# A minibinder for UPF0102 protein DRP43_04095

The target was the bacterial UPF0102 protein DRP43_04095.

Target sequence: MNNEGKRGEKIASSFLTKRGYRIIDRNFRFGRRGEIDIIATYKKSLIFIEVKMRNNGKYGDAIYSINKTKIRRIIKTAKYFLVKNRLYNEIDVRFDVITIDYKNGQEQVKHIINAFKGAI

Starting binder sequence: DNQGFYQALVLLAMGGKGSEDRAVRRVAAAPDPRATLRALRRYYRENGASPAERRFLRRLERAVAAQ

Here is the predicted structure of the unmutated complex.
């Protein structure tokens, strides 16, 4: 992961922690099949979070720039985490996206709750 | 490596009656309960612990010591 990716995850982690999320893992990998940027708990739910870092630029697509292939890989990786740790069917799960954009020289963090559904 | 660690954190986040007992049992059944306990103590030191989480740690400490 490059320095921009690491910076984005640190920003997202701080954002989530300030809002009562408990981060339990970062950069969880399922071999070469997928990766989840942040895994957290919040109010009896397990949340799988994708972080997207964008430079200040064009509006309109930052929130929904995750393609279907990436979504499938995230869902597959989340299922692997649940099975590996014997947590399948133990807790409600949710998939979120955090976007980090720069506007007027400032970081703009958006948290998209339930950004997509996974059949887990 | 970290199965007991994640199980404890998730079970405690769910809460409810018996969640602490389940978490203690899951960590005690892990391959290295003492290493898992050390990792959990470090996690809560860095991230803070609720009263329920502190109670869990005390119970886990007793369970591991009795082994």
């Amino acid at each position: 992961m490059n320095n921009e990716g690491k910076r984005g995850e640190k920003i997202a982690s701080s954002f989530l922690t300030k809002r009562g999320y408990r981060i339990i893992d970062r950069n969880f990998r399922f071999g070469r099949r997928g990766e989840i940027d942040i895994i957290a708990t919040y109010k009896k739910s397990l949340i799988f979070i994708e972080v997207k870092m964008r430079n200040n630029g064009k509006y309109g697509d930052a929130i929904y720039s995750i393609n279907k292939t990436k979504i499938r890989r995230i869902i597959k990786t989340a299922k692997y985490f649940l099975v590996k740790n014997r947590l399948y069917n133990e807790i409600d799960v949710r998939f979120d996206v955090i976007t980090i954009d720069y506007k007027n020289g400032q970081e703009q963090v958006k948290h998209i709750i339930n950004a997509f559904k996974g059949a887990i | 490596d970290n199965q007991g660690f994640y199980q404890a954190l998730v079970l405690l986040a769910m809460g409810g009656k018996g969640s602490e007992d389940r978490a203690v049992r899951r960590v005690a059944a892990a391959p290295d309960p003492r290493a898992t306990l050390r990792a959990l103590r470090r996690y809560y030191r860095e991230n803070g612990a609720s009263p329920a989480e502190r109670r869990f740690l005390r119970r886990l400490e007793r369970a591991v010591a009795a082994q």

All structures and effects described here came from model predictions, and none was checked by experiment.

## The front of the first helix

The first candidate combined Y to M at position 6 with A to L at position 13, both in the binder's first helix. Y6 lay against target I24, D25, F81 and N85 and hydrogen-bonded to D25, while A13 rested on target T41. The pair was predicted to be severely damaging, and no reliable bound arrangement emerged. Either change could have been responsible. The starting design remained the template, meaning the best design so far, against which each candidate was judged.

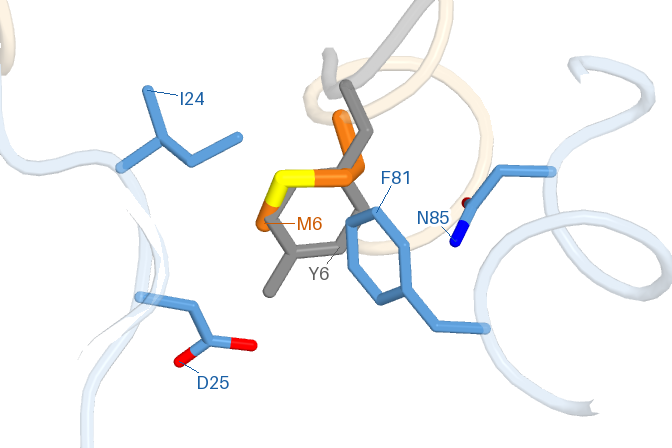
Y to M at position 6 near target I24, D25, F81 and N85, with the old side chain in gray, the new one in orange and target residues in blue. Throughout, dashed lines are the polar contacts of just the one model drawn; a bond that most other predictions lack is treated as absent in the text.

Next came L to Y at position 9, where the binder's leucine met target I24. Predicted affinity decreased sharply, and the binder could not be placed with confidence. A larger ring with a polar tip may have fitted poorly into this hydrophobic contact.

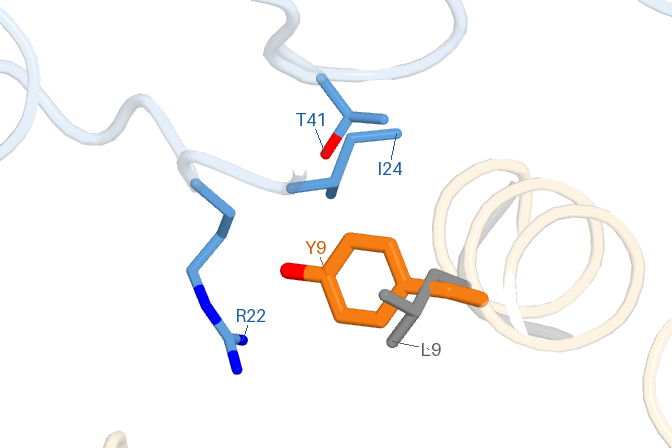
L to Y at position 9, with target R22, I24 and T41.

The third candidate made the single change Y to L at position 6, replacing the ring that touched target I24, D25, F81 and N85. This was computed to be highly unfavorable, again leaving the binding mode uncertain. Leucine is hydrophobic but shorter, and lacks a hydroxyl for D25, so this site probably needed more than a greasy surface.

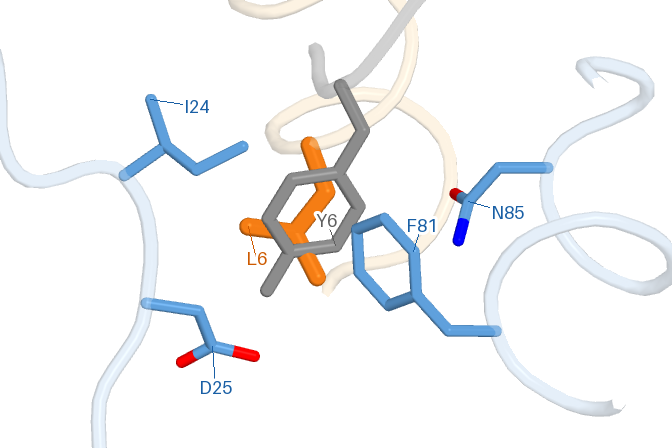
Y to L at position 6, with target I24, D25, F81 and N85.

## The first helix and its flanking segments

In the binder's second helix, S to G at position 19 altered a residue with no consistent target contact. The predicted effect was positive, and this candidate became the template. G19 also stayed clear of the target, but binder Q7 gained contact with target L87, and binder R26 formed a hydrogen bond to the backbone of target R86. Glycine allows unusual backbone angles, so it may have let the helices settle differently.

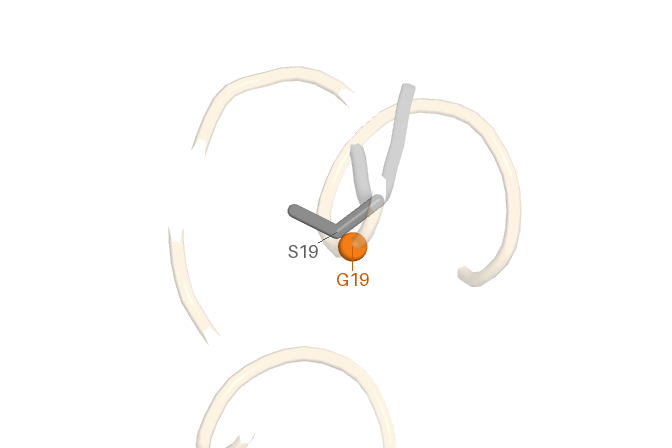
S to G at position 19, with no target residue close enough to be drawn.

A to F at position 13 put an aromatic ring in place of the methyl group beside target T41. The change was expected to reduce affinity greatly. F13 reached target T41, Y42, K43 and K44, so a wider contact did not mean a better design. Its bulk may have kept the helix from seating comfortably.

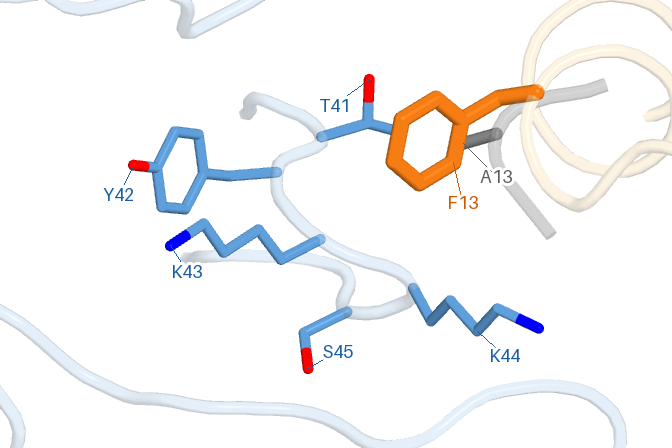
A to F at position 13, with target T41, Y42, K43, K44 and S45.

V to A at position 10 shortened a binder side chain that nestled against target L46, L87 and I91. The predicted effect was strongly negative. A10 retained only L87, and binder Q7 lost its contact with that leucine. Removing valine's branches likely left this hydrophobic patch underfilled.

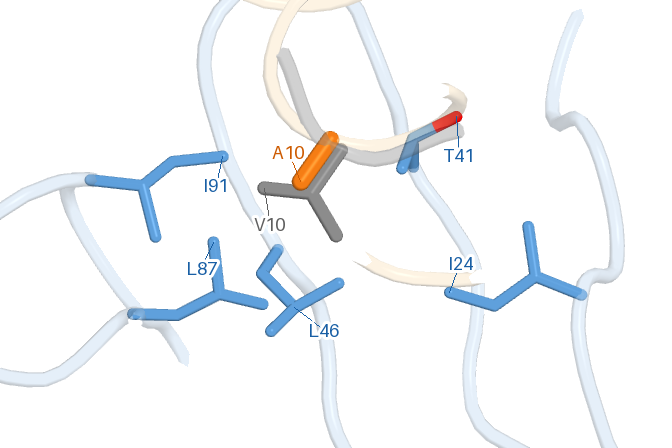
V to A at position 10, with target I24, T41, L46, L87 and I91.

The following candidate paired G to A at position 4 with G to E at position 16, at binder loop sites that made no lasting target contact. Predicted affinity fell steeply. Neither new residue engaged the target, yet binder Q7 lost target L87, and binder R26 lost both its hydrogen bond to target R86 and its salt bridge with target E90. Restricting a loop might have shifted the helices, although the contacts did not reveal which change mattered.

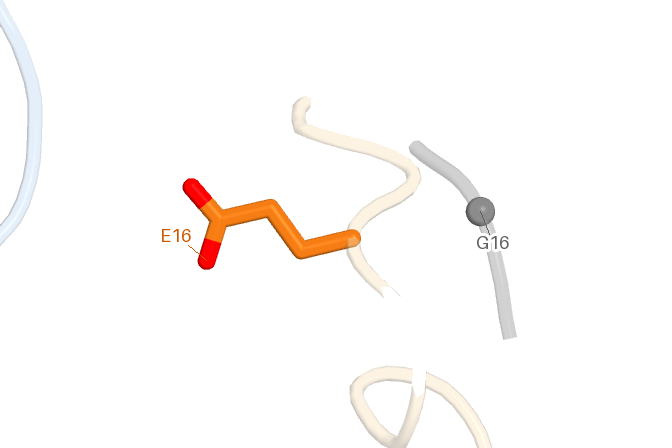
G to E at position 16, with no target residue near enough to show.

## The end of the first helix and the surface around target R22

M to E at position 14 was tried together with Y to Q at position 43. Binder M14 touched target E90 and I91, and Y43, in the third helix, hydrogen-bonded to the backbone of target I23. The combination was computed to be very unfavorable and gave no dependable complex. A negative charge beside E90 and I91 was one plausible cause, and the loss of tyrosine's reach was another.

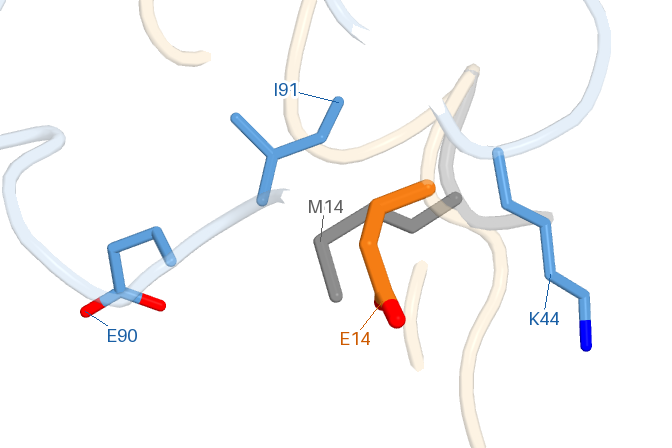
M to E at position 14, with target K44, E90 and I91.

N to Q at position 47 lengthened a third-helix residue that only grazed target R22. It was predicted to be tolerated, with essentially no net effect, and the template was kept. Q47 hydrogen-bonded to target R22 through its backbone, while binder Q7 no longer rested against target N85. The gain and loss may have offset each other.

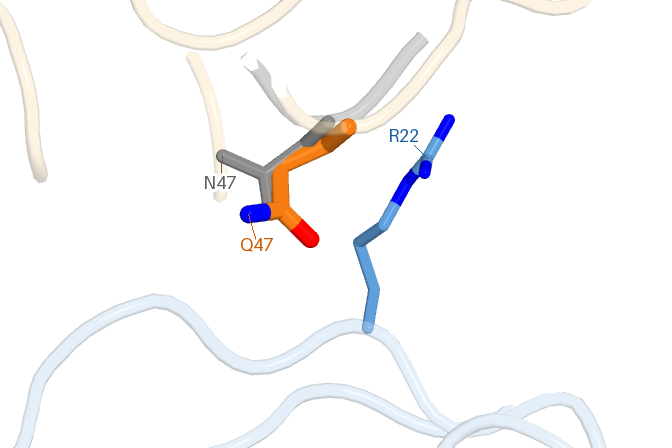
N to Q at position 47, with target R22.

A to W at position 13 placed the largest side chain where the binder's alanine met target T41. A large drop in affinity was predicted, and the binder found no convincing placement. Together with the phenylalanine result, this suggested that there was little room here.

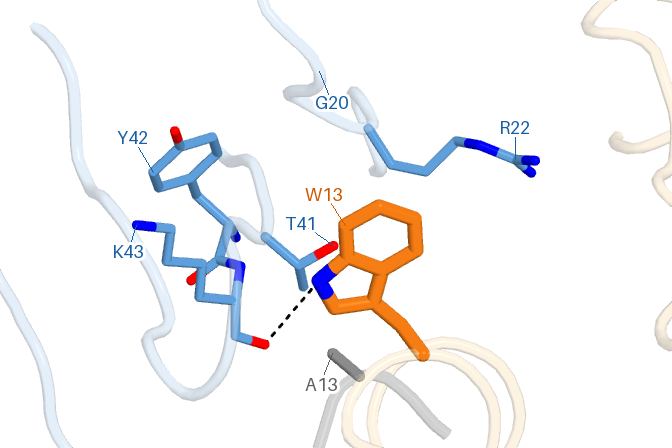
A to W at position 13, with target G20, R22, T41, Y42 and K43.

In the binder's fourth helix, E to W at position 53 replaced the glutamate that formed a salt bridge with target R22. This was predicted to be very damaging. W53 made no sustained target contact, the backbone hydrogen bond from binder G48 to target R22 disappeared, and binder Q7 lost target L87. The glutamate had probably both complemented the arginine's charge and held it near the G48 loop.

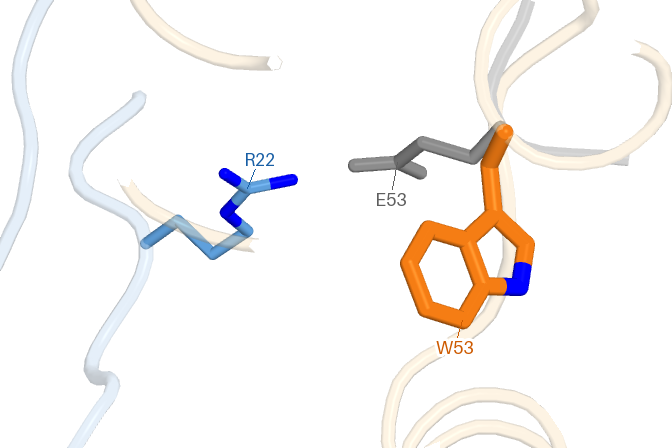
E to W at position 53, with target R22.

Another candidate introduced A to I at position 13, again opposite target T41. It was expected to reduce affinity substantially, and its bound position was unresolved. Even this nonaromatic group seemed too big, perhaps because isoleucine branches close to the backbone.

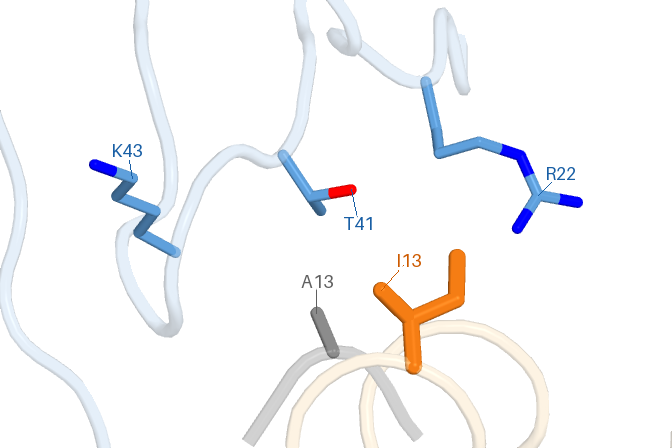
A to I at position 13, with target R22, T41 and K43.

Y to L at position 6 was then combined with E to A at position 53. In this template, Y6 hydrogen-bonded to target D25 and leaned on D25, F81 and N85, while E53 paired with target R22. The predicted effect was heavily negative, with no trustworthy arrangement of the partners. The leucine had already been poor alone, so this said little about alanine at position 53.

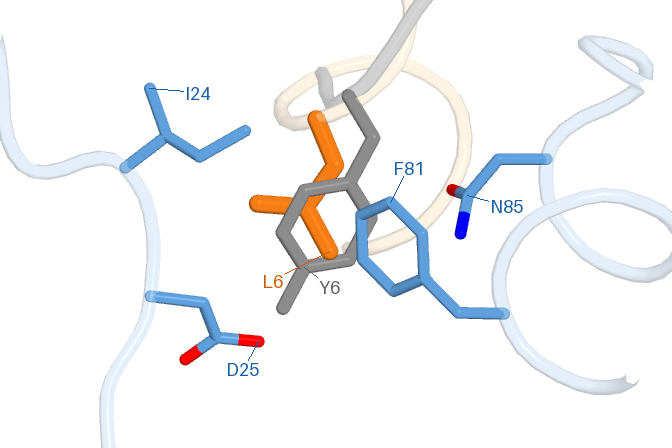
Y to L at position 6, shown beside target I24, D25, F81 and N85.

Y to K at position 44 changed a third-helix residue that just brushed target R22. Predicted affinity decreased greatly, and no clear binding mode remained. So light a contact did not explain the result. Lysine may have repelled the arginine, or the ring may have supported the binder's own fold.

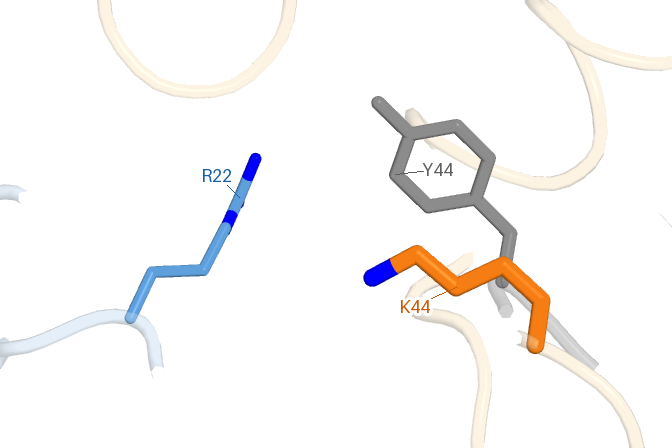
Y to K at position 44, with target R22.

Y to F at position 43 removed only the hydroxyl from the binder residue that hydrogen-bonded to the backbone of target I23. The change was computed to be unfavorable, though less so than the earlier setbacks. F43 lay against target R22 and I24 without that bond. Binder Q7 also slipped off target N85 and L87, and binder R26 lost its hydrogen bond to target R86. The hydroxyl likely helped align the binder in a way the ring alone could not.

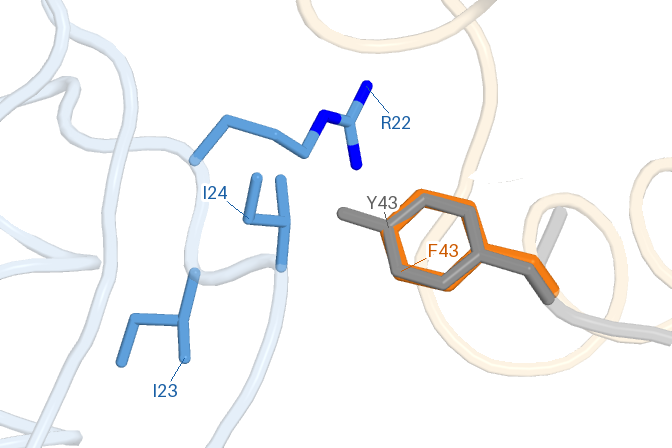
Y to F at position 43, with target R22, I23 and I24.

## Around target T41, R86 and I91

M to L at position 14 exchanged the flexible binder side chain that touched target E90 and I91 for a branched one. It was expected to enhance affinity, and the candidate became the template, carrying G19 with it. L14 kept I91 and gave up E90. A compact hydrocarbon may have suited the isoleucine better while staying away from the charged glutamate.

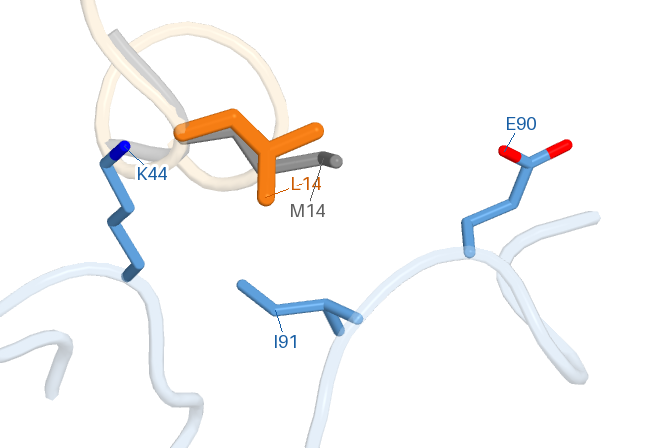
M to L at position 14, with target K44, E90 and I91.

The next candidate joined A to G at position 13 with R to E at position 26. Binder A13 sat on target T41, while R26, in the second helix, hydrogen-bonded to the backbone of target R86 and formed a salt bridge with target E90. The pair was predicted to be advantageous, and both changes entered the template.

G13 only skimmed target T41 and K43, and E26 formed a salt bridge with target R86. Binder V10, L11 and L14 gained target F81, L87 and T41, respectively. Meanwhile, binder Q3 lost its hydrogen bond to the backbone of target K84, V10 left target I91, and Y43 came off target R22. Glycine may have let the helix sit closer, and glutamate offered the arginine an opposite charge, but neither change was tried alone.

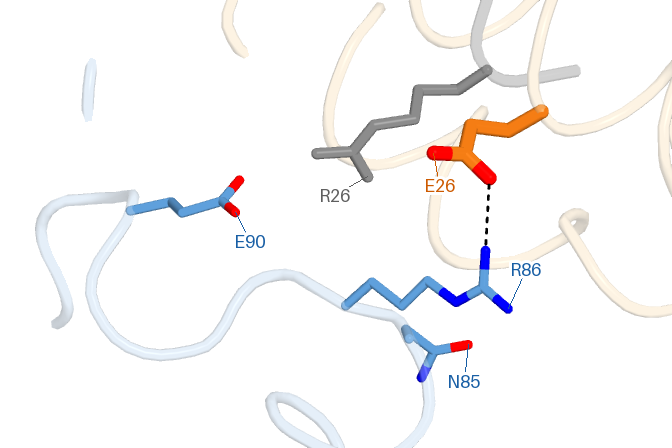
R to E at position 26, with target N85, R86 and E90.

E to W at position 26 and E to Y at position 53 together replaced the binder glutamates paired with target R86 and R22, respectively. This was computed to be strongly unfavorable, and the complex could not be modelled reliably. Aromatic rings can stack on arginine, but here they apparently could not stand in for the charged pairs. Their separate effects were unknown.

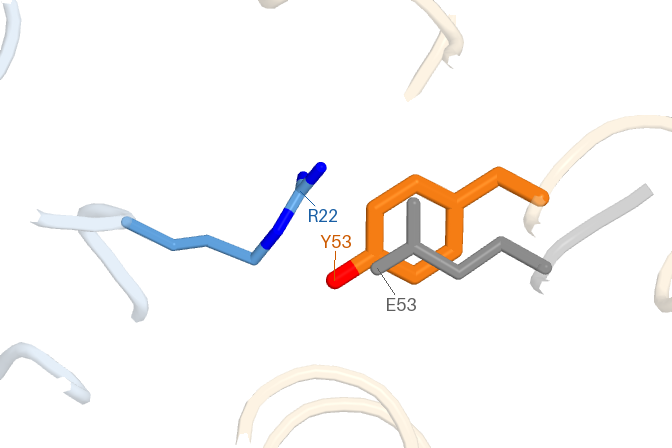
E to Y at position 53, with target R22.

L to V at position 14 shortened the binder residue that now contacted target T41, K44, S45 and I91. Predicted affinity decreased, so the template was retained. V14 kept T41, K44 and S45 but missed I91. Both methionine and leucine had reached that isoleucine, suggesting that valine was too short.

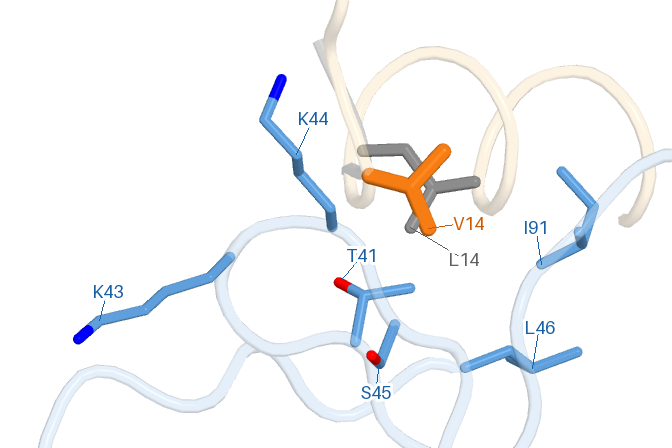
L to V at position 14, with target T41, K43, K44, S45, L46 and I91.

## The whole interface

The best design carried G13, L14, G19 and E26. Its interface was modelled with confidence, and its predicted affinity was much higher than that of the starting design.

Final binder sequence: DNQGFYQALVLLGLGGKGGEDRAVREVAAAPDPRATLRALRRYYRENGASPAERRFLRRLERAVAAQ

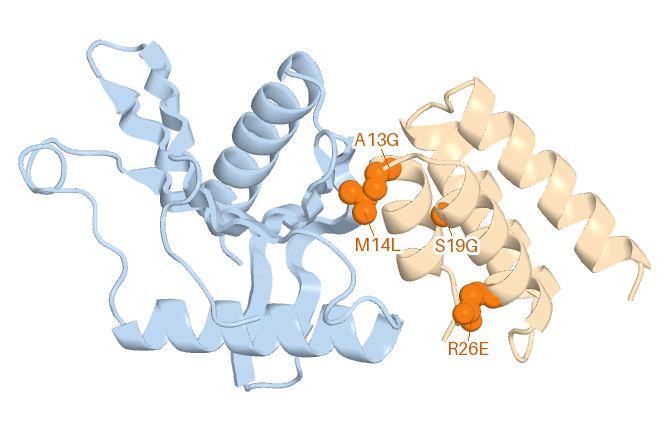
The final complex, with the target in pale blue, the binder in pale orange and side chains that differ from the start as orange spheres.

The predictions favored a closely fitted, largely hydrophobic first helix. Binder position 6 preferred tyrosine, which covered target F81 and N85 and hydrogen-bonded to D25. Binder L9 met target I24, V10 filled the patch at target L46, F81 and L87, and Q7 and L11 added contact with L87. Position 13 called for alanine or glycine, and position 14 for a nonpolar side chain long enough to reach target I91, with leucine the best tried.

Around this helix, the predictions favored matched polar partners: binder Y43 with the backbone of target I23, binder E53 and the G48 backbone with target R22, binder E26 with target R86, and the binder's own R22 with target E90. Away from the target, they favored glycine at position 19 and keeping the loop glycines at 4 and 16, which were only changed together. They argued against bulk at binder positions 9 and 13, shorter side chains at 6, 10 and 14, removing the hydroxyl at 43, lysine at 44, and aromatic rings in place of the salt-bridging glutamates.